Engineer: Which surface does this minibinder cover on its target, the bacteriophage T5 Orf172 DNA-binding domain-containing protein from Trichomonas vaginalis?

Target sequence, possibly a single domain: MISVRFCGTTAYLIDKSLIPIVLLWIDPVVGYNFITYGSFDTERCSEGLLYIVQKPKDFNTKRYKIGRTFNITQRYDSTVNRVKVVFVNDMRAAETELLEKFEKMYGAPTKGKETFEVDEIEKAVKLFDEVAEKYM

Starting binder: QRSYRFRHREFRYRSSSGKNYLFQIFADGEDSAAAEVLFKGRLPFRLHYRDGRLRIVIYLSAVDPEELLEVAEAALEEIRETLRELRQ

The two are predicted to dock like this:
């Protein structure tokens, strides 16, 4: 069973062979705009990736960065250690709660607002997973 | 040495039309993963797989619809392989 999700729309569960037909039938204007890059509004897409990463400058330190993105591969090149990456249904809300919880547990972030001094990364991943699960 | 579940894999796929895609697979649980499907450095779509349900998030219409289905099925197979490795 395959569902197709347009950013900001309800997911549909359909046979995969019908996906192209369904896209054009939903709304000819939406289907046309979807086909052309200029109509896609990423600000309305709530689904995305929630992450913990460590940049090369922070390797062998306790500094880790958390955040959200539509495309982690474009956001961070292959030199960045992806400690954990999960998809969530509401990445803005998930990130807001995640930052709140990390600040409460690890104190104020460093300059840049999203980097934290983490004593035990396994505990941080558990907290991350607890938050992410609410938005799955 | 990790005490938590997570696996990142990269897979290069050549479609029947000769296009080269890059799959970036992120498996984060027993039955939970995402795949970024890239073409020429762009992300036309992403797969979300959780508990037997597949969602395809489509960003760009540059991919032919029949090729979308072919490539998505290939990416789903790599998701399944990655999850199998994560489970052992």
């Amino acid at each position: 069973m395959i569902s197709v999700r347009f950013c900001g729309t309800t997911a549909y569960l359909i046979d995969k062979s019908l996906i192209p037909i369904v896209l054009l039938w939903i709304d000819p204007v939406v289907g046309y705009n979807f086909i052309t890059y200029g109509s896609f509004d990423t600000e309305r897409c709530s689904e995305g990736l929630l992450y913990i990463v460590q940049k090369p400058k922070d390797f062998n330190t306790k500094r880790y960065k958390i955040g959200r993105t539509f495309n982690i591969t474009q956001r961070y090149d292959s030199t960045v250690n992806r400690v954990k990456v999960v998809f969530v249904n509401d990445m803005r809300a998930a990130e807001t709660e995640l930052l709140e919880k990390f600040e409460k547990m690890y104190g104020a972030p460093t300059k840049g607002k999203e980097t934290f001094e983490v004593d035990e990364i396994e505990k941080a991943v558990k907290l991350f997973d607890e938050v992410a699960e609410k938005y799955m | 040495q990790r005490s938590y579940r997570f696996r990142h894999r990269e897979f290069r796929y050549r479609s029947s039309s000769g296009k080269n895609y890059l799959f970036q697979i992120f498996a984060d649980g027993e039955d939970s993963a995402a795949a970024e499907v890239l073409f020429k450095g762009r992300l036309p779509f992403r797969l979300h797989y959780r508990d037997g349900r597949l969602r395809i998030v489509i960003y760009l219409s540059a991919v032919d619809p029949e090729e979308l289905l072919e490539v998505a099925e290939a990416a789903l197979e790599e998701i399944r392989e990655t999850l199998r490795e994560l489970r052992q």

Analyst: It covers the target's N-terminal strand and nearby helices, the stretch from Phe70 to Gln74, and the strand running through Lys84 to Phe87. All structures and outcomes here are model predictions, unverified by measurement. Each step is compared with the reference, the best design so far.

Engineer: The first substitution is binder leucine 38 to glutamate.

Analyst: Leu38 rests against target Thr73. Predicted affinity decreases sharply, and the model finds no reliable placement for the binder. A charge probably suits this small packing contact poorly.

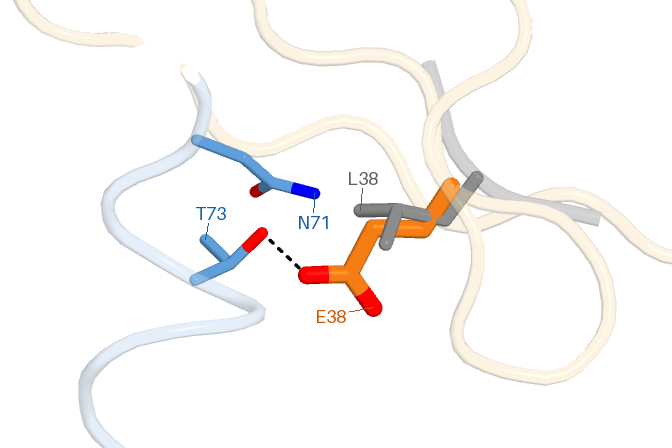
Leucine 38 to glutamate near target Asn71 and Thr73, with the old side chain gray, the new one orange and target residues blue. Only one of the repeated predictions is pictured each time, with dashes for its possible hydrogen bonds; the text goes by what most predictions agree on, which may be fewer bonds.

Engineer: What about glutamate 36 to histidine with arginine 55 to alanine?

Analyst: Glu36 hydrogen-bonds to target Thr73 and the Ile72 and Thr73 backbone, and lies against Leu49, Asn71 and Ile72. Arg55 salt-bridges to target Glu47 and hydrogen-bonds to Asn89, near the like-charged Arg5. The pair is strongly disfavored by the calculation, leaving the binding position uncertain. Either loss of polar bonds could be responsible.

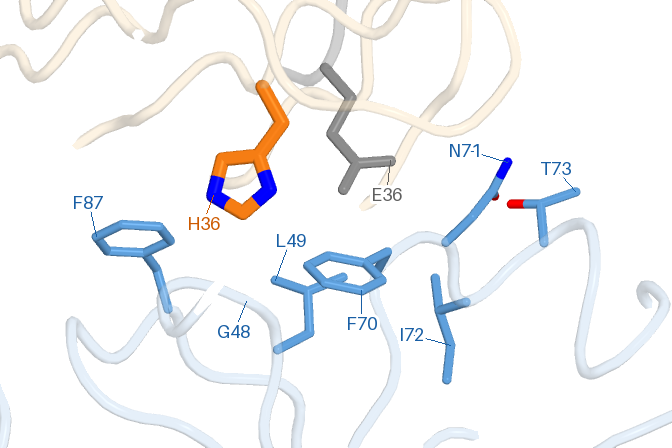
Glutamate 36 to histidine, with target Leu49, Ile72 and Thr73.

Engineer: And glutamate 36 to leucine with leucine 43 to phenylalanine?

Analyst: Besides the Glu36 network, this alters Leu43, which leans on target Asn71. The design is far less likely to bind, by the model, and has no dependable arrangement. A leucine side chain cannot hydrogen-bond, though the bulkier phenylalanine may also matter.

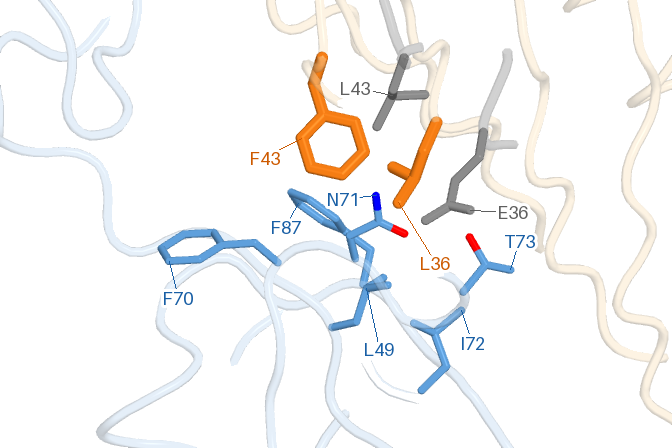
Glutamate 36 to leucine and leucine 43 to phenylalanine, near target Asn71, Ile72 and Thr73.

Engineer: Next, binder arginine 5 to tyrosine and arginine 55 to isoleucine.

Analyst: Binder Arg5 bonds to target Lys84 through its backbone, while Arg55 reaches Glu47 and Asn89. This is expected to be a much weaker binder, with no settled placement. Isoleucine gives up those polar partners, but the tyrosine's share is unknown.

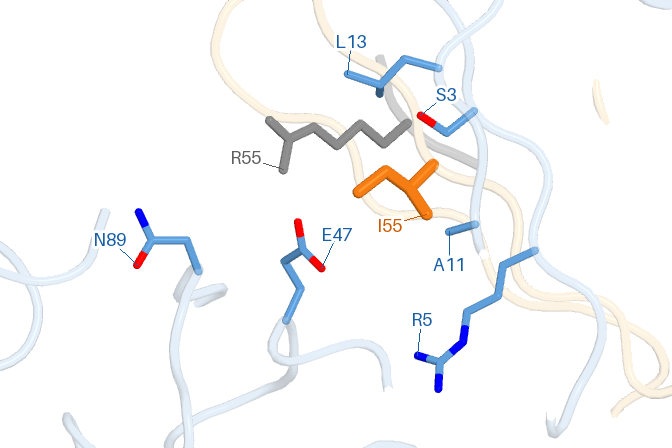
Arginine 55 to isoleucine, with target Arg5, Glu47 and Asn89.

Engineer: What does leucine 43 to glutamine do?

Analyst: It replaces the loop residue lying on target Asn71. The substitution is computed to be very unfavorable, and no convincing complex emerges. In these surroundings, an amide may not repay the lost nonpolar contact.

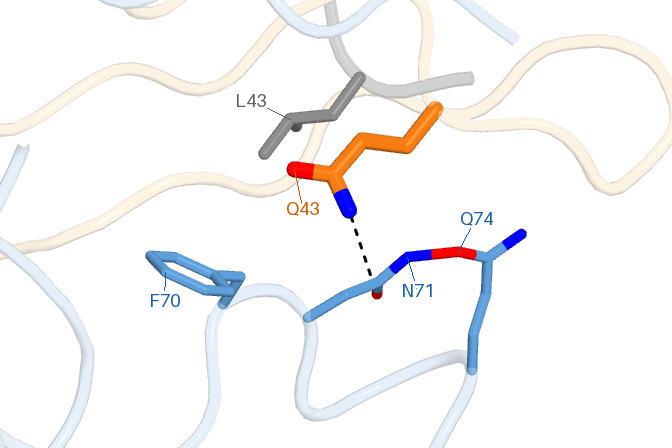
Leucine 43 to glutamine, beside target Phe70, Asn71 and Gln74.

Engineer: And alanine 33 to lysine?

Analyst: Ala33, on a binder strand, only grazes target Phe87. Predicted affinity decreases steeply, and the binder's position becomes unclear. So slight a contact does not explain the result.

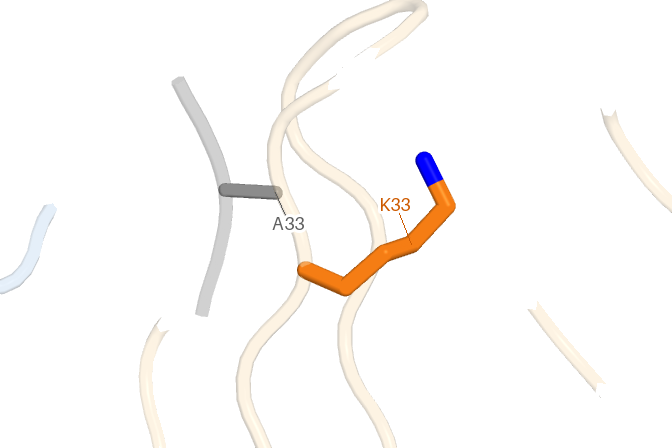
Alanine 33 to lysine, with no target residue close enough to draw.

Engineer: How does arginine 50 to lysine fare?

Analyst: Arg50 hydrogen-bonds to the backbone of target Phe87 and lies against Phe87 and Met136. The calculation heavily disfavors lysine, offering no trustworthy complex. Charge is preserved, so arginine's reach or flat guanidinium group probably matters.

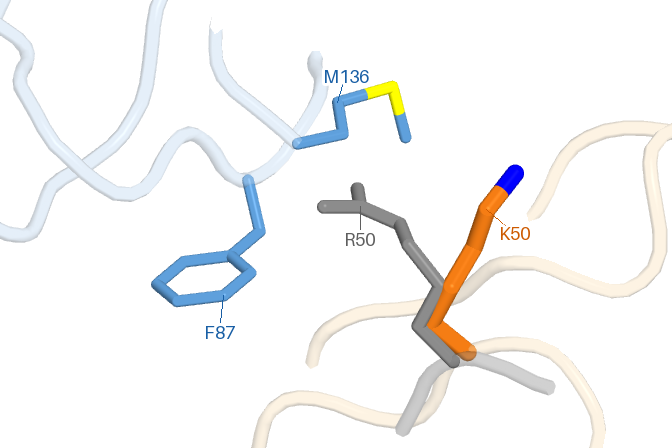
Arginine 50 to lysine, near target Phe87 and Met136.

Engineer: The next step is glutamate 36 to tyrosine.

Analyst: This changes only the residue bonded to target Ile72 and Thr73. By the model, the design is much less likely to bind, and it finds no clear seat. Histidine, leucine and tyrosine all lack the carboxylate, which suggests the target's backbone NH groups here want that compact acceptor.

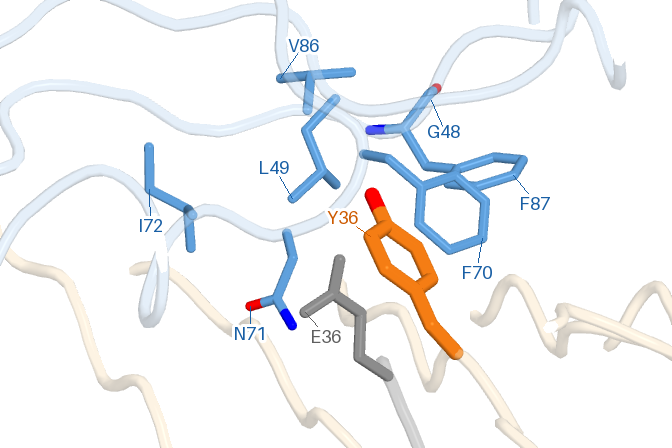
Glutamate 36 to tyrosine, among target Leu49, Asn71, Ile72 and Phe87.

Engineer: What about binder arginine 5 to isoleucine with histidine 8 to phenylalanine?

Analyst: Binder Arg5 has its backbone bond to target Lys84, and His8 just brushes target Arg82. A far weaker binder is expected, with no reliable orientation. Both substitutions make polar positions hydrophobic, but the contacts identify no cause.

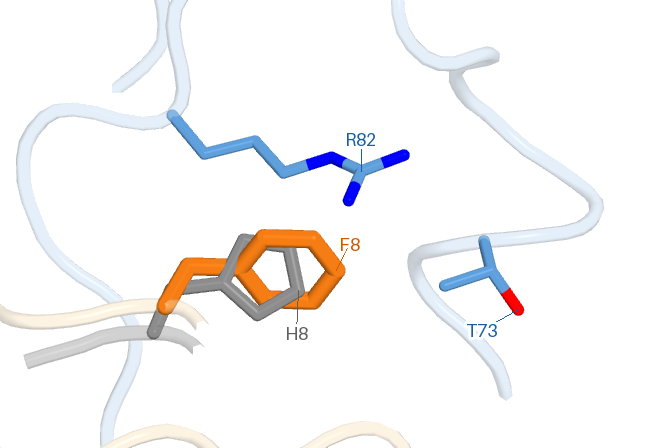
Histidine 8 to phenylalanine, near target Thr73 and Arg82.

Engineer: And serine 61 to alanine?

Analyst: Ser61, in a binder loop, makes marginal contact with target Phe34. Predicted affinity increases, and this becomes the reference. Ala61 has no persistent target contact at this stage. Elsewhere, binder Arg50 gains a salt bridge to target Glu133, while binder Gly41 loses its backbone bond to Gln74. The benefit may be indirect, or come from removing a hydroxyl near a nonpolar surface.

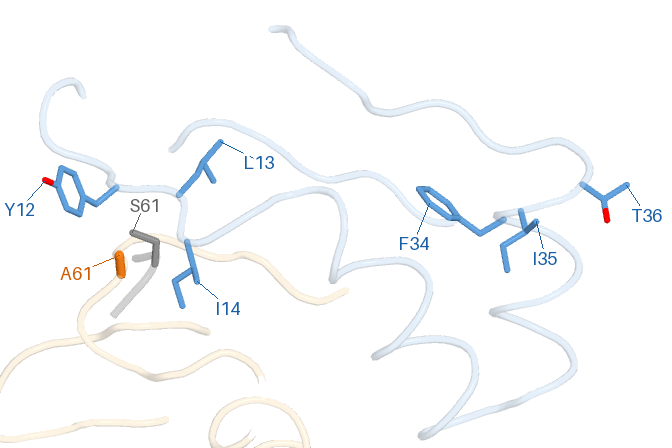
Serine 61 to alanine, near target Phe34, Ile35 and Thr36.

Engineer: Now leucine 43 to glutamine together with arginine 46 to isoleucine.

Analyst: Leu43 sits on target Asn71. Arg46 lies over target Gly48 and Leu49 and hydrogen-bonds to the Phe70 backbone. The pair is favored by the calculation and joins Ala61 in the reference.

Gln43 now bonds to that Phe70 backbone while still touching Asn71, and Ile46 packs against target Leu49 and Phe87. Binder Val57 also meets Phe87, as binder Ala34 and Arg50 stop packing there. Glutamine may inherit arginine's polar role while isoleucine covers the hydrophobic patch. That could explain why glutamine fares badly with Arg46 present, although Ala61 also differs between the two steps.

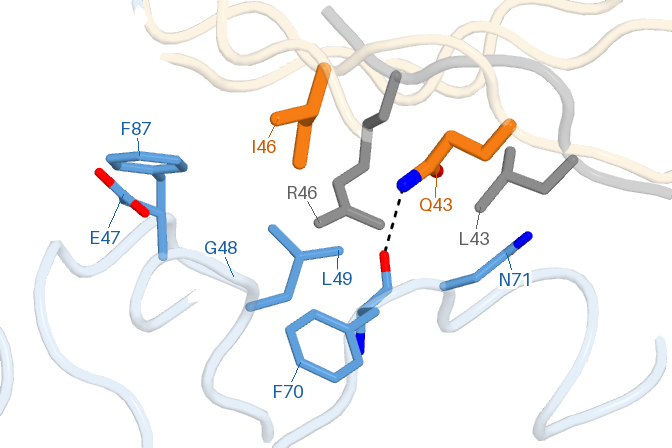
Leucine 43 to glutamine and arginine 46 to isoleucine, with target Leu49, Phe70, Asn71 and Phe87.

Engineer: What happens with leucine 38 to serine?

Analyst: Leu38 still lies against target Thr73. Serine is computed to be highly unfavorable, and only skims Asn71 and Thr73. Binder Gln24 trades packing on Thr73 for hydrogen bonds to it and Arg82, binder Phe26 replaces Phe6 against Arg82, and Glu36 loses target Leu49. Taken with the glutamate result, this suggests position 38 needs nonpolar bulk.

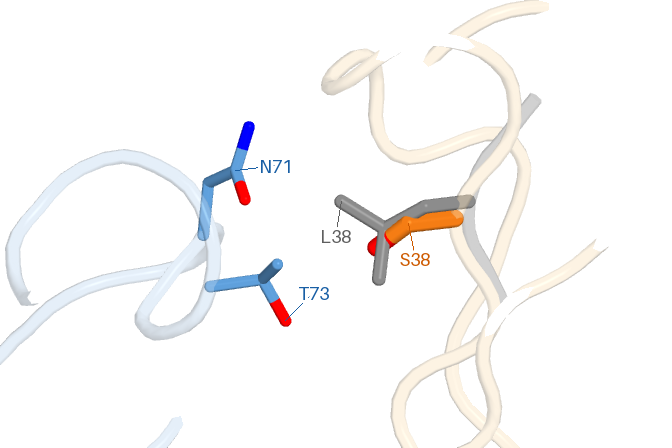
Leucine 38 to serine, beside target Asn71 and Thr73.

Engineer: And binder arginine 5 to lysine with arginine 80 to leucine?

Analyst: Binder Arg5 bonds through its backbone to target Lys84, and helical Arg80 has no lasting target contact. This is expected to be a stronger binder, so both substitutions enter the reference. Lys5 keeps the bond, Leu80 also makes no steady contact, and binder Gly52 gains backbone pairing with target Met1. The contacts do not show which substitution helps, or how.

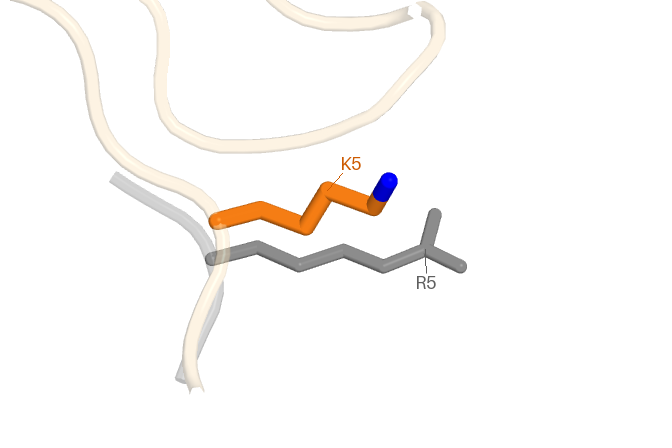
Arginine 5 to lysine, with no target residue near enough to draw.

Engineer: How about arginine 55 to lysine?

Analyst: In this reference, Arg55 hydrogen-bonds to target Asn89. Predicted affinity is essentially unchanged, so arginine stays. Lysine keeps that bond and salt-bridges to target Glu47, but also presses against the positively charged target Arg5. Attraction and repulsion may cancel.

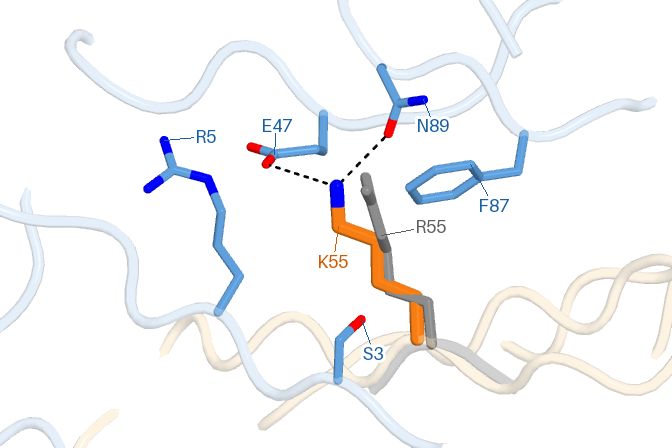
Arginine 55 to lysine, among target Arg5, Glu47 and Asn89.

Engineer: Next is isoleucine 58 to methionine.

Analyst: Ile58 packs against target Val4 and Phe6, and its backbone pairs with target Arg5 and Cys7. The model makes this variant far less likely to bind. Methionine retains the pairing but leaves Val4, touching target Arg5, Phe6 and Phe40. Branched isoleucine probably fits better and holds the strand more firmly.

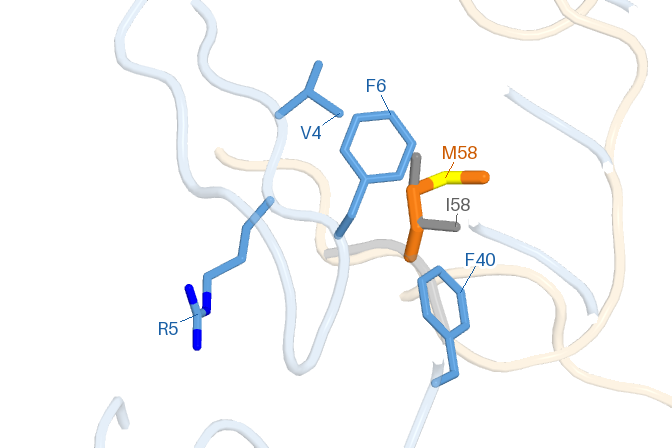
Isoleucine 58 to methionine, with target Val4, Arg5, Phe6 and Phe40.

Engineer: What about glycine 41 to lysine with proline 65 to threonine?

Analyst: Gly41 lightly contacts target Asn71 and Gln74, and helical Pro65 rests on target Leu23. Together they are computed to be very unfavorable. Lys41 only brushes Gln74, and Thr65 loses Leu23. Binder Lys5 and Asp28 lose their backbone bonds to target Lys84, and binder Phe6 leaves Arg82. Asp28 instead salt-bridges to Lys84 but approaches the negative target Asp129. Replacing either glycine or proline could alter the binder's shape.

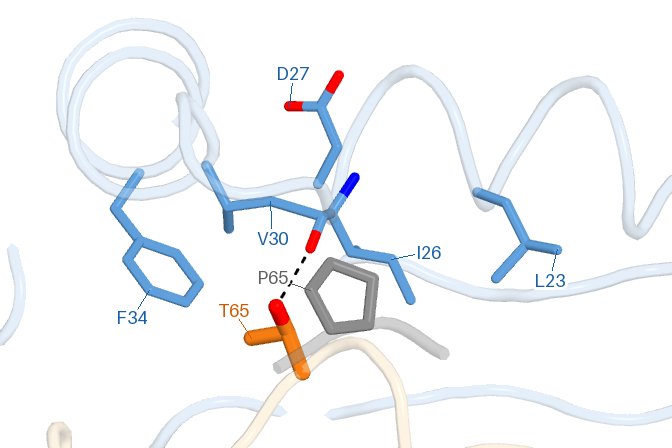
Proline 65 to threonine, near target Leu23, Ile26 and Phe34.

Engineer: And alanine 34 to leucine with glutamine 43 to leucine?

Analyst: Ala34 is in faint contact with target Leu49 and Phe87, while Gln43 bonds to the Phe70 backbone and touches Asn71. Predicted affinity decreases greatly, with no credible complex. Leu34 may crowd the patch, or Leu43 may leave Phe70 without a partner now that Arg46 is gone.

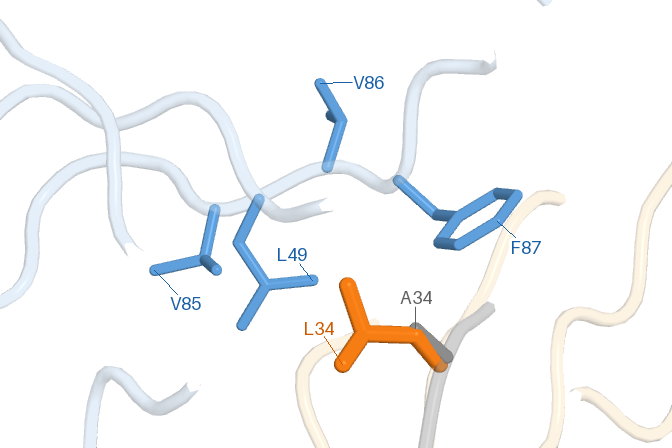
Alanine 34 to leucine, near target Leu49, Val85, Val86 and Phe87.

Engineer: What does leucine 54 to glutamine do?

Analyst: Leu54 covers target Ile2 and pairs its backbone with target Met1 and Ser3. The calculation strongly disfavors glutamine and cannot place the binder reliably. The pairing likely depends on hydrophobic side-chain support.

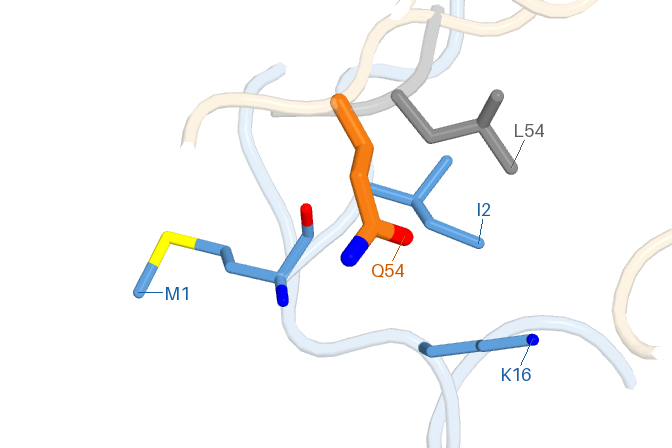
Leucine 54 to glutamine, with target Met1, Ile2 and Lys16.

Engineer: And glutamine 24 to threonine with aspartate 28 to isoleucine?

Analyst: Gln24 lies against target Thr73. Asp28 has a backbone bond to target Lys84 and touches Val86. The result is expected to be a far weaker binder. Thr24 hydrogen-bonds to Thr73 and Ile28 keeps the aspartate's contacts, but binder Tyr4 loses its bond to target Val83 and its packing on Val125, and binder Lys5 lets go of Lys84. Either substitution may displace the binder's N-terminal loop.

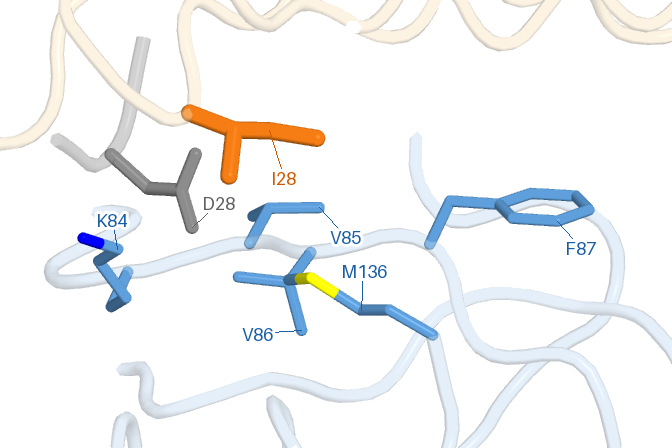
Aspartate 28 to isoleucine, near target Lys84, Val86 and Met136.

Engineer: Which design comes out best overall?

Analyst: The one carrying arginine 5 to lysine, leucine 43 to glutamine, arginine 46 to isoleucine, serine 61 to alanine and arginine 80 to leucine. It is far more likely to bind than the start, by the model, and its interface is confidently predicted. In that complex, Ala61 rests against target Ile35 and Thr36.

Its sequence: QRSYKFRHREFRYRSSSGKNYLFQIFADGEDSAAAEVLFKGRQPFILHYRDGRLRIVIYLAAVDPEELLEVAEAALEEILETLRELRQ

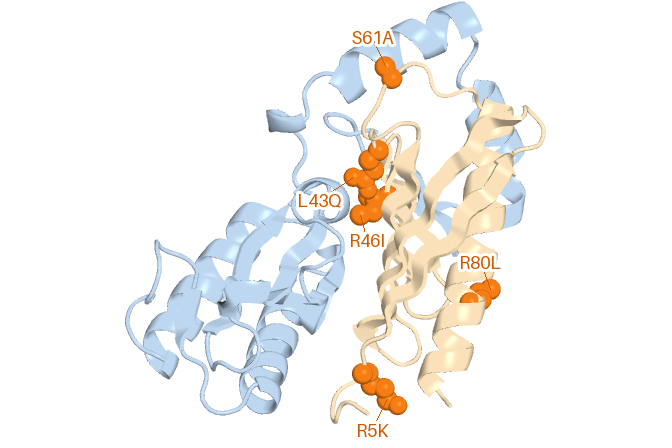
The whole final complex, with the target pale blue, the binder pale orange and side chains that differ from the start as orange spheres.

Engineer: So what does this target want from a binder?

Analyst: The predictions favor a binder strand paired with the target's N-terminal strand, supported by Leu54 and branched Ile58. At target Ile72 and Thr73, they favor the carboxylate of Glu36, with nonpolar Leu38 alongside. They favor Gln43 and Ile46 as a pair, giving target Phe70 a backbone partner and Leu49 and Phe87 hydrophobic cover. Binder position 50 prefers arginine, position 61 prefers alanine to serine, and position 55 accepts arginine or lysine.

They disfavor polar residues at binder positions 38 and 54, lysine at 33, and replacing the carboxylate at 36. Substitutions that loosen the binder's N-terminal loop from target Val83 and Lys84 also look best avoided, even when they add a polar contact elsewhere.